Designing an antibody Fv against SdhE

The target was the FAD assembly factor SdhE from Hyphomicrobiales. The site combined helices and adjoining loops, mostly toward the C-terminus. All structures and binding effects here came from computation, not measurement.

Target sequence: MDMESDAHTVRLRRLKFRAWHRGIREMDLIFGRFADARLAELDEADLAAFEVLLDEQDKDVFSWYCGEVPLPPEHDTPFFAKLRAFPVHQM

Starting Fv: VH: QVQLVESGPEMRKPGESLKISCKTSGYIFPNDQIAWVRQLPGKGLQWMGIILPQIGTTRYHPSVQGHVTMSTDSSLTTAYLQWSSLKASDTGIYYCARREYLLNLVAGFDSWGQGTLVTVSS VL: DIQLTQSPDSLAVSLGERATINCKSSQSLLYERYGYNLLAWYQHKSGQPPKLLFFWASKRESGVSDRFSGSGSGTDFTLTIDNLQAEDVALYYCQHSYSLPGNFGQGTKLEIK

Folding the sequences together gives this model.
């Protein structure tokens, strides 16, 4: 049994679960649909950035996503750019 | 080549409804913000709000909140601005504009519609 | 809300001379990670849509003459037009993109003396 492959699979399943179980519908769609479509192709830096962003409050993430307040430096990553460019409504 | 083409001039009476349009081309429509900016007689440019076509979320300037509605139709790559009940004070020129993201920051509004003249009078 | 105050409200400048327009923000527009100030300048001529001149205070938009320059940081910003030409007669606006609402300044009218 490949223990590294099993650990990676568990990590992705947990990420996908967290992505779909948000406190507001908009964040379910933004995170969940992105995870369904892109999670398997993310590199380690993107996965780590996603995990850190998922720890934030939904209202804060949504405000950053919409540009209502400036994106904090710790979330200003290539991952966030991918998230914002993802066509949520076409999925 | 990014283009925004607005619907033609409108004349209305107070209390009437109106929906104007902004047809876009030359870029991937849902990816960028669309803003509406107006110029009332004798006034400067006023940011009215934005829409994020990706998710349909709108943010309005407080002065127009509850008075106008912004929407999009991604299949037509078109943004809309509408009033359910126009006021004479709505007379002015209405522009749509598009801006992109660079380095997770918004750039400037580099593409504008030609403007729609809306005249509201008795 | 962030407020932008331009000065002067209007100015008249002789052909070939320099025009200077100032924009003051009620709070800093600096995005510290990159050192970019989230301010844009627009030219608005009668009968035309606004034209983007600069974004992030000093980033020249494609097709904008090198006679124009944008500068400043934090709360104080300047648009400079050298060797003024007749076609530069317009209203000029600053606008911030730091937060929502993304308000414009009140505008500055530039005329030929």
């Amino acid at each position: 049994m490949d223990m590294e492959s099993d650990a990676h699979t568990v990590r992705l399943r947990r990420l996908k679960f967290r992505a779909w179980h948000r406190g507001i519908r908009e964040m379910d769609l933004i995170f969940g649909r992105f995870a369904d479509a892109r999670l398997a192709e993310l590199d380690e830096a993107d996965l780590a950035a996603f995990e850190v962003l998922l720890d934030e409050q939904d209202k804060d993430v949504f405000s950053w996503y919409c540009g209502e307040v400036p994106l904090p430096p710790e979330h200003d990553t290539p991952f966030f750019a991918k998230l914002r460019a993802f066509p949520v409504h076409q999925m | 080549q990014v283009q925004l083409v607005e619907s033609g001039p409108e004349m209305r009476k107070p209390g009437e409804s109106l929906k104007i349009s902004c047809k876009t081309s030359g870029y991937i429509f849902p990816n960028d913000q669309i803003a509406w900016v107006r110029q009332l007689p004798g006034k400067g440019l006023q940011w009215m709000g934005i829409i994020l076509p990706q998710i349909g979320t709108t943010r309005y300037h407080p002065s127009v909140q509850g008075h106008v509605t912004m929407s999009t139709d991604s299949s037509l790559t078109t943004a809309y601005l509408q009033w359910s009940s126009l006021k004479a004070s709505d007379t002015g020129i209405y522009y749509c504009a598009r801006r992109e993201y660079l380095l997770n920051l918004v750039a400037g509004f580099d593409s504008w519609g030609q403007g729609t003249l809306v005249t509201v009078s008795s | 809300d962030i407020q932008l105050t331009q000065s002067p409200d209007s100015l008249a400048v002789s052909l070939g001379e320099r025009a200077t327009i100032n924009c003051k923000s009620s709070q800093s527009l600096l995005y510290e990670r990159y050192g970019y100030n989230l301010l844009a300048w627009y030219q608005h001529k009668s009968g035309q849509p606004p034209k983007l001149l600069f974004f992030w205070a000093s980033k020249r938009e494609s097709g904008v003459s090198d006679r124009f320059s944008g500068s400043g940081s934090g709360t104080d910003f300047t648009l400079t037009i050298d060797n003024l030409q007749a076609e530069d007669v317009a209203l000029y606006y600053c606008q911030h993109s730091y937060s929502l609402p993304g308000n414009f300044g009140q505008g500055t009218k530039l005329e030929i003396k």

Binder residues carry H: for the heavy chain or L: for the light chain, and unprefixed residues belong to the target. Numbering is sequential along each chain, not an antibody scheme. Each step started from the baseline, the best design up to that point.

Step 1. In the computation, H:p.Tyr101Ser appeared to compromise binding severely. The tyrosine in CDR-H3 had rested against Arg84, and with serine no reliable pose emerged. An aromatic ring offers arginine a broad surface, which serine was presumably too small to replace.

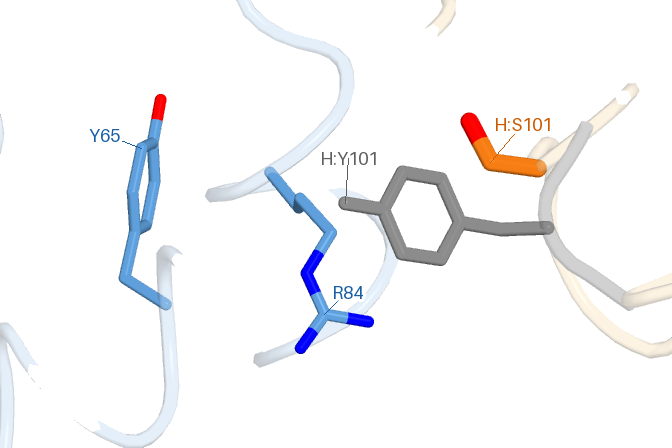
H:p.Tyr101Ser laid onto the baseline pose, with the old side chain gray, the new one orange, and target residues Tyr65 and Arg84 blue. In every panel, a dashed line is a polar contact in that particular model; the text follows the consensus of the predictions, so the two can differ.

Step 2. For predicted binding, H:p.Ile28Thr + H:p.Tyr101Phe was roughly neutral, and the baseline stayed. Neither residue at H:28 in CDR-H1 touched the target consistently. Phenylalanine lay against Arg84 as tyrosine had, suggesting that the hydroxyl was dispensable.

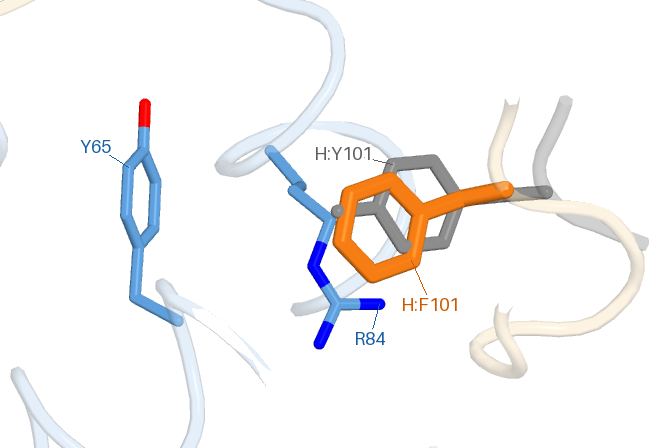
H:p.Tyr101Phe with target residues Tyr65 and Arg84.

Step 3. According to the prediction, H:p.Asn31Leu + L:p.Tyr31Leu made the binder far worse at holding the target. H:Asn31 had only grazed Ala85, whereas L:Tyr31 in CDR-L1 had leaned on Asp76 and hydrogen-bonded to it and the Leu71 backbone. A leucine side chain cannot form such bonds, but the variant's placement was uncertain and this step did not separate the changes.

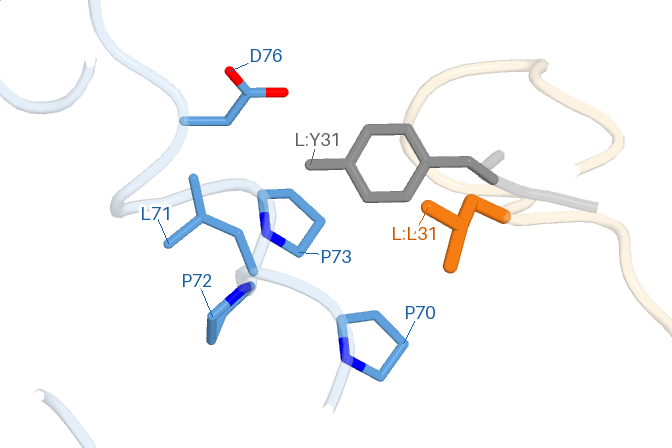
L:p.Tyr31Leu laid onto the baseline pose near Pro70, Leu71 and Asp76.

Step 4. As I read the prediction, H:p.Tyr101His + L:p.Tyr31Leu was a large loss for binding. The pair put a smaller, more polar ring in the position facing Arg84 and again removed the hydroxyl near Leu71 and Asp76. No dependable complex resulted, and either change could have been responsible.

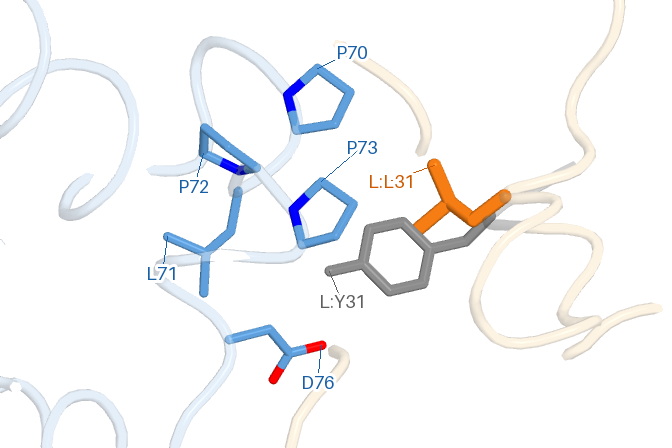
L:p.Tyr31Leu overlaid on the baseline pose beside Leu71, Pro73 and Asp76.

Step 5. Following H:p.Asn104Tyr, computed binding was greatly reduced. This CDR-H3 asparagine had nestled among Leu71, Phe80 and Ala81, hydrogen-bonding to Asp76 and the backbones of Thr77 and Ala81, while its own backbone bonded to Arg84. The variant had no convincing pose, probably because tyrosine was too bulky for the niche and lacked the amide's bonding geometry.

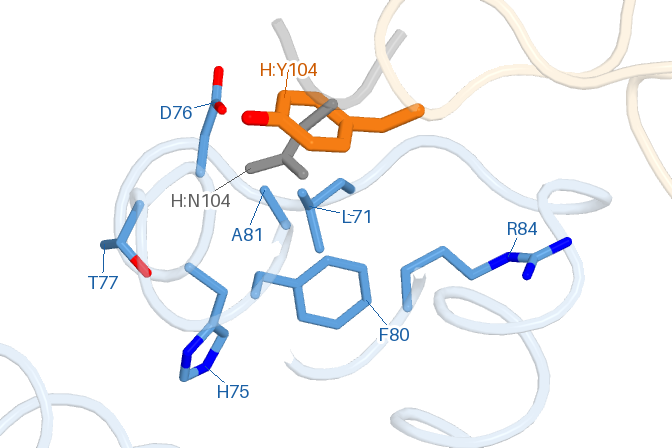
H:p.Asn104Tyr among Leu71, Asp76, Thr77, Phe80, Ala81 and Arg84.

Step 6. With H:p.Leu103Ile + L:p.Tyr31Trp, binding was expected to fall far below the baseline. H:Leu103 in CDR-H3 had merely brushed Asp76, which L:Tyr31 had engaged closely. Tryptophan is larger than tyrosine and lacks its hydroxyl, while isoleucine's branching can constrain a loop. Without a trustworthy pose, both explanations remained open.

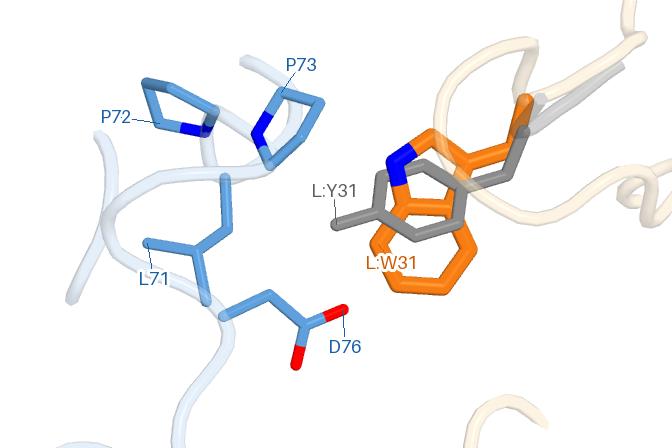
L:p.Tyr31Trp laid onto the baseline pose near Leu71 and Asp76.

Step 7. In the model, H:p.Pro30Met + L:p.Leu100Ala appeared to weaken binding greatly. H:Pro30 in CDR-H1 had contacted His89. L:Leu100 in CDR-L3 had covered Gly67 and Glu68, pairing its backbone with the latter's. The variant could not be placed reliably, and losing proline's rigidity, leucine's surface or both may have been the cause.

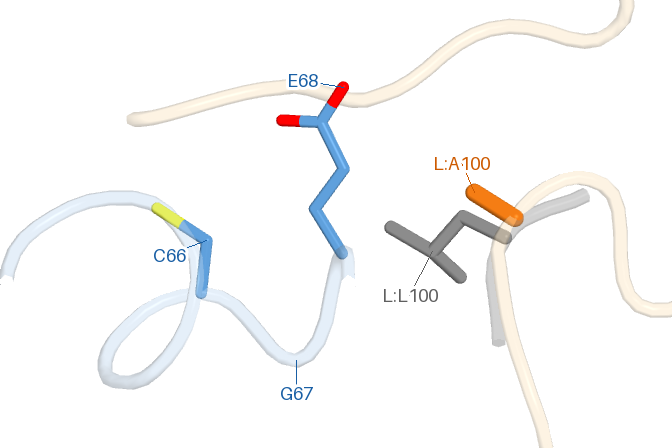
L:p.Leu100Ala overlaid on the baseline pose beside Cys66, Gly67 and Glu68.

Step 8. For modelled binding, H:p.Gln54Tyr + L:p.Arg33Tyr was detrimental. H:Gln54 in CDR-H2 had hydrogen-bonded to the backbones of Arg84, Phe86 and His89, and L:Arg33 in CDR-L1 to those of Pro73 and Asp76. Stiff rings may have reached these groups less readily than flexible polar side chains, though the pose was unresolved and neither change was tested alone.

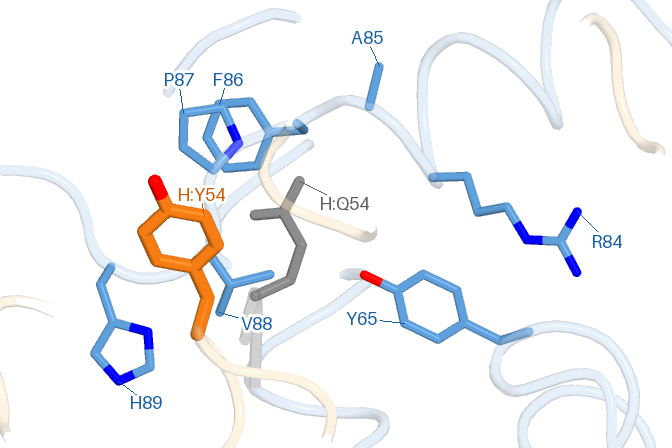
H:p.Gln54Tyr with Tyr65 and the stretch from Arg84 to His89.

Step 9. According to the prediction, H:p.Asn31Leu probably made the binder worse at holding the target. Leucine turned a glancing contact with Ala85 into packing, H:Arg59 settled against Glu68, and L:Arg33 gained a salt bridge to Asp76. These gains did not explain the outcome. The much larger loss in step 3, however, now pointed toward L:p.Tyr31Leu. The starting design remained the baseline.

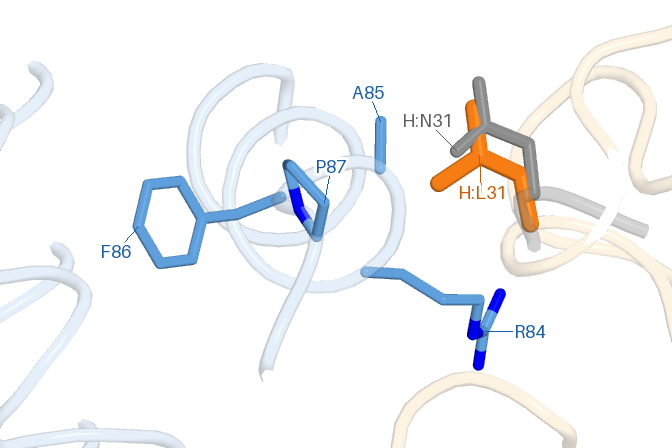
H:p.Asn31Leu beside Arg84, Ala85, Phe86 and Pro87.

Step 10. As I read the computation, H:p.Gln54Asn was a gain for binding, and it entered the baseline. The shorter amide kept the bonds to the Arg84 and Phe86 backbones and added one to Tyr65, while its main chain paired with Val88 as well as His89. It plausibly let CDR-H2 sit closer, since the H:Ile55 backbone also reached His89. Elsewhere, L:Arg33 traded its Pro73 bond for a salt bridge with Asp76.

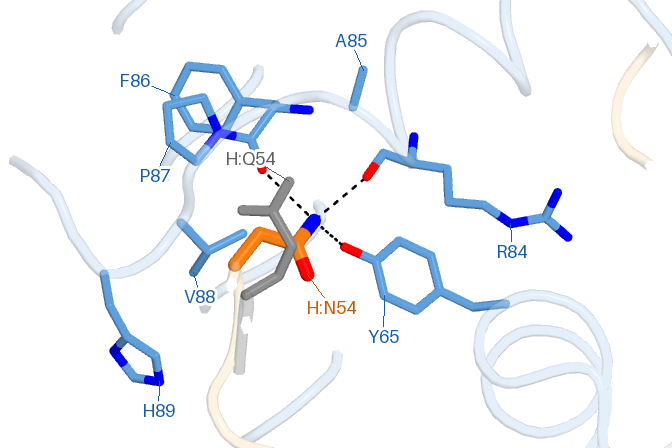
H:p.Gln54Asn with Tyr65, Arg84, Phe86, Val88 and His89.

Step 11. Following H:p.Asn31Gly + H:p.Tyr101Phe, predicted binding was enhanced, and both changes were carried forward. The faint contact at H:31 moved from Ala85 to Arg84, and phenylalanine met Gly67 as well as Arg84. H:Pro30 gained packing against Ala85, Phe86 and Pro87, although the new bonds from H:Asn54 to Tyr65 and H:Ile55 to His89 disappeared. Glycine may have let CDR-H1 approach more closely. That fitted the neutral result with phenylalanine in step 2, but glycine was never tested alone.

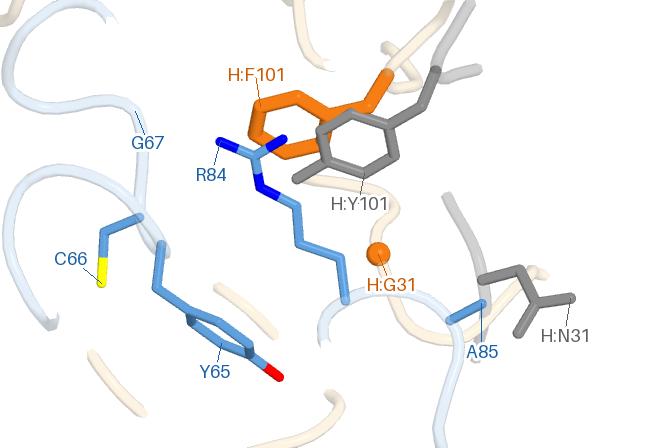
H:p.Asn31Gly + H:p.Tyr101Phe with Gly67, Arg84 and Ala85.

Step 12. With the reversion H:p.Asn54Gln, binding was expected to decrease relative to the baseline, so asparagine stayed. Glutamine still touched Pro87 and bonded to the Val88 and His89 backbones, but lost the Phe86 bond, the Val88 packing and the main-chain pairing with His89. As in step 10, the longer amide seemed to fit less well.

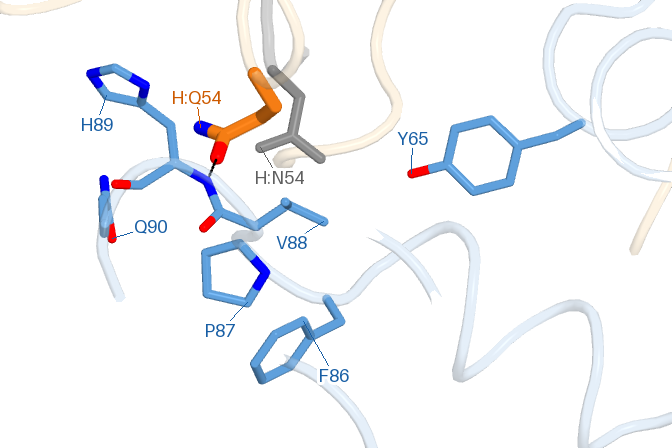
H:p.Asn54Gln beside Phe86, Pro87, Val88 and His89.

Step 13. In the computation, H:p.Leu103Asp + L:p.Ser99Arg appeared to boost binding, and the pair joined the baseline. Aspartate, like leucine, only skimmed Asp76. In CDR-L3, serine had hardly reached Gly67 and Glu68, whereas arginine lay against Val69. Its length, and perhaps its charge near Glu68, may have helped, but the credit could not be divided. H:Ile55 also shifted from Ile30, Phe62 and Tyr65 to Glu26 and Leu29.

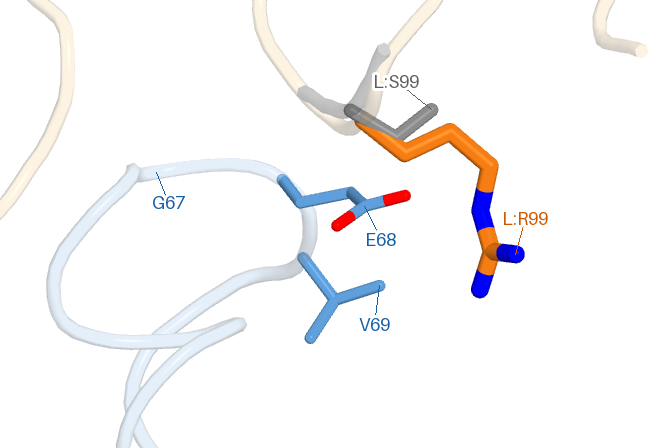
L:p.Ser99Arg with Gly67, Glu68 and Val69.

Step 14. For computed binding, L:p.Leu38Tyr was about neutral, and it was not kept. Leucine in CDR-L1 had made no lasting contact, while tyrosine reached Pro70. L:Arg33 gained a salt bridge to Glu74 and L:Tyr34 a bond to the Leu71 backbone, but L:Tyr31 lost its bonds to Leu71 and Asp76. Gains and losses apparently cancelled.

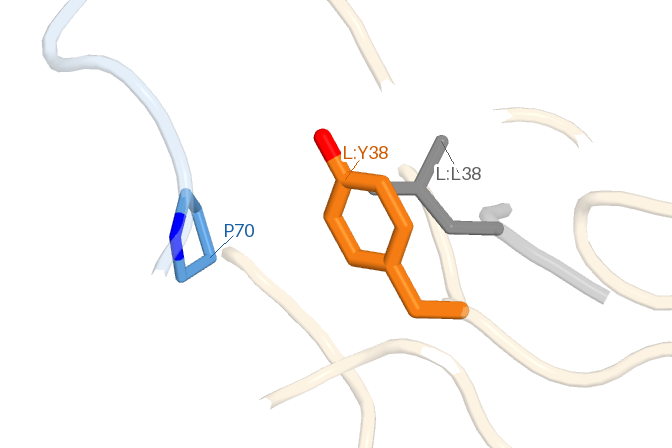
L:p.Leu38Tyr beside Pro70.

Step 15. According to the prediction, L:p.Glu61Ala + L:p.Gly102Phe made the binder worse at holding the target, and the baseline stood. Position L:61 in CDR-L2 had no stable target contact either way, and phenylalanine in CDR-L3 added only a light touch on Gly67 and Glu68. Despite some new packing elsewhere, H:Arg99 lost its bond to the Cys66 backbone. The ring may have crowded neighbouring loops, though its effect was not isolated.

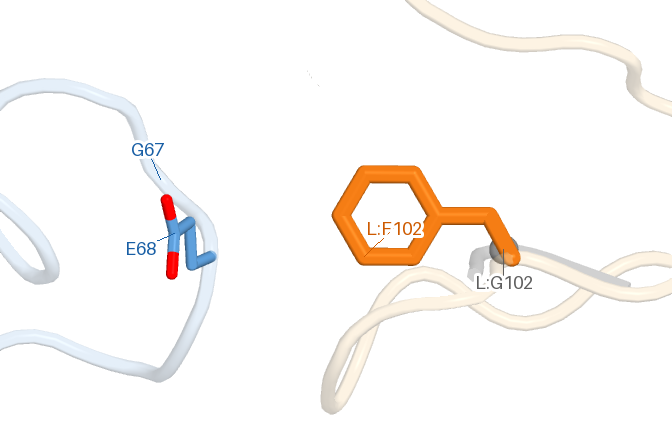
L:p.Gly102Phe near Gly67 and Glu68.

Step 16. As I read the model, H:p.Pro30Asn was a loss for binding, and it was dropped. Proline had sat against Ala85 and Pro87, whereas asparagine only grazed Pro87, His89 and Gln90. H:Asn54 also lost its Pro87 packing and its bonds to the Phe86 and Val88 backbones. The rigid ring therefore seemed to support the adjacent CDR-H2 contacts too.

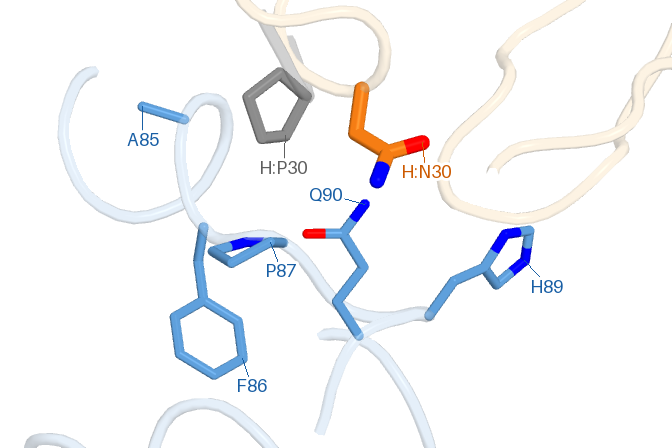
H:p.Pro30Asn with Ala85, Pro87, His89 and Gln90.

The best design came from step 13 and was predicted to bind far better than the start, with a confidently modelled interface. It carried H:p.Asn31Gly + H:p.Gln54Asn + H:p.Tyr101Phe + H:p.Leu103Asp + L:p.Ser99Arg.

Final Fv: VH: QVQLVESGPEMRKPGESLKISCKTSGYIFPGDQIAWVRQLPGKGLQWMGIILPNIGTTRYHPSVQGHVTMSTDSSLTTAYLQWSSLKASDTGIYYCARREFLDNLVAGFDSWGQGTLVTVSS VL: DIQLTQSPDSLAVSLGERATINCKSSQSLLYERYGYNLLAWYQHKSGQPPKLLFFWASKRESGVSDRFSGSGSGTDFTLTIDNLQAEDVALYYCQHSYRLPGNFGQGTKLEIK

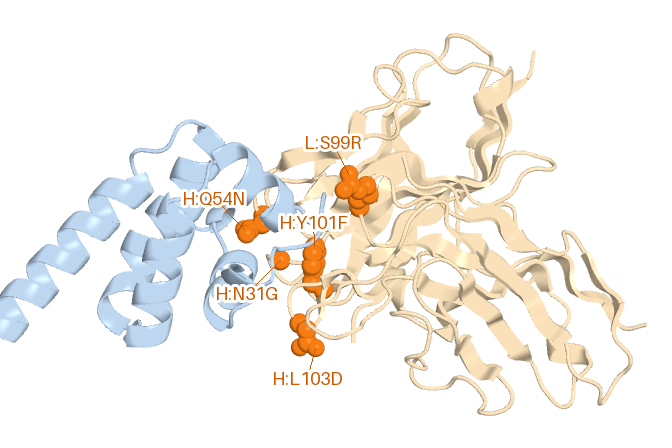
The whole final complex, with the target pale blue, the binder pale orange, and side chains differing from the start as orange spheres.

Along the target's Arg84 to His89 stretch, the predictions favored compact residues: proline at H:30, asparagine at H:54 and, alongside H:Phe101, glycine at H:31, whose backbone finally paired with that of Arg84. They also favored a phenylalanine or tyrosine ring at H:101 against Arg84, and a small amide at H:104 among Leu71, Phe80 and Ala81.

Around Asp76, the favored design kept the hydrogen-bond donors L:Tyr31, L:Arg33 and L:Tyr34. At Glu68 it kept the H:Arg59 salt bridge and the L:Leu100 backbone pairing, while the long L:Arg99 at Val69 was favored jointly with H:Asp103. The predictions argued against bulk at H:104, a tiny side chain at H:101, a longer amide at H:54 and replacing H:Pro30. From paired changes only, they also argued against replacing L:Tyr31 or enlarging L:Gly102. Extra contacts alone did not ensure better predicted binding, particularly when existing hydrogen bonds were lost.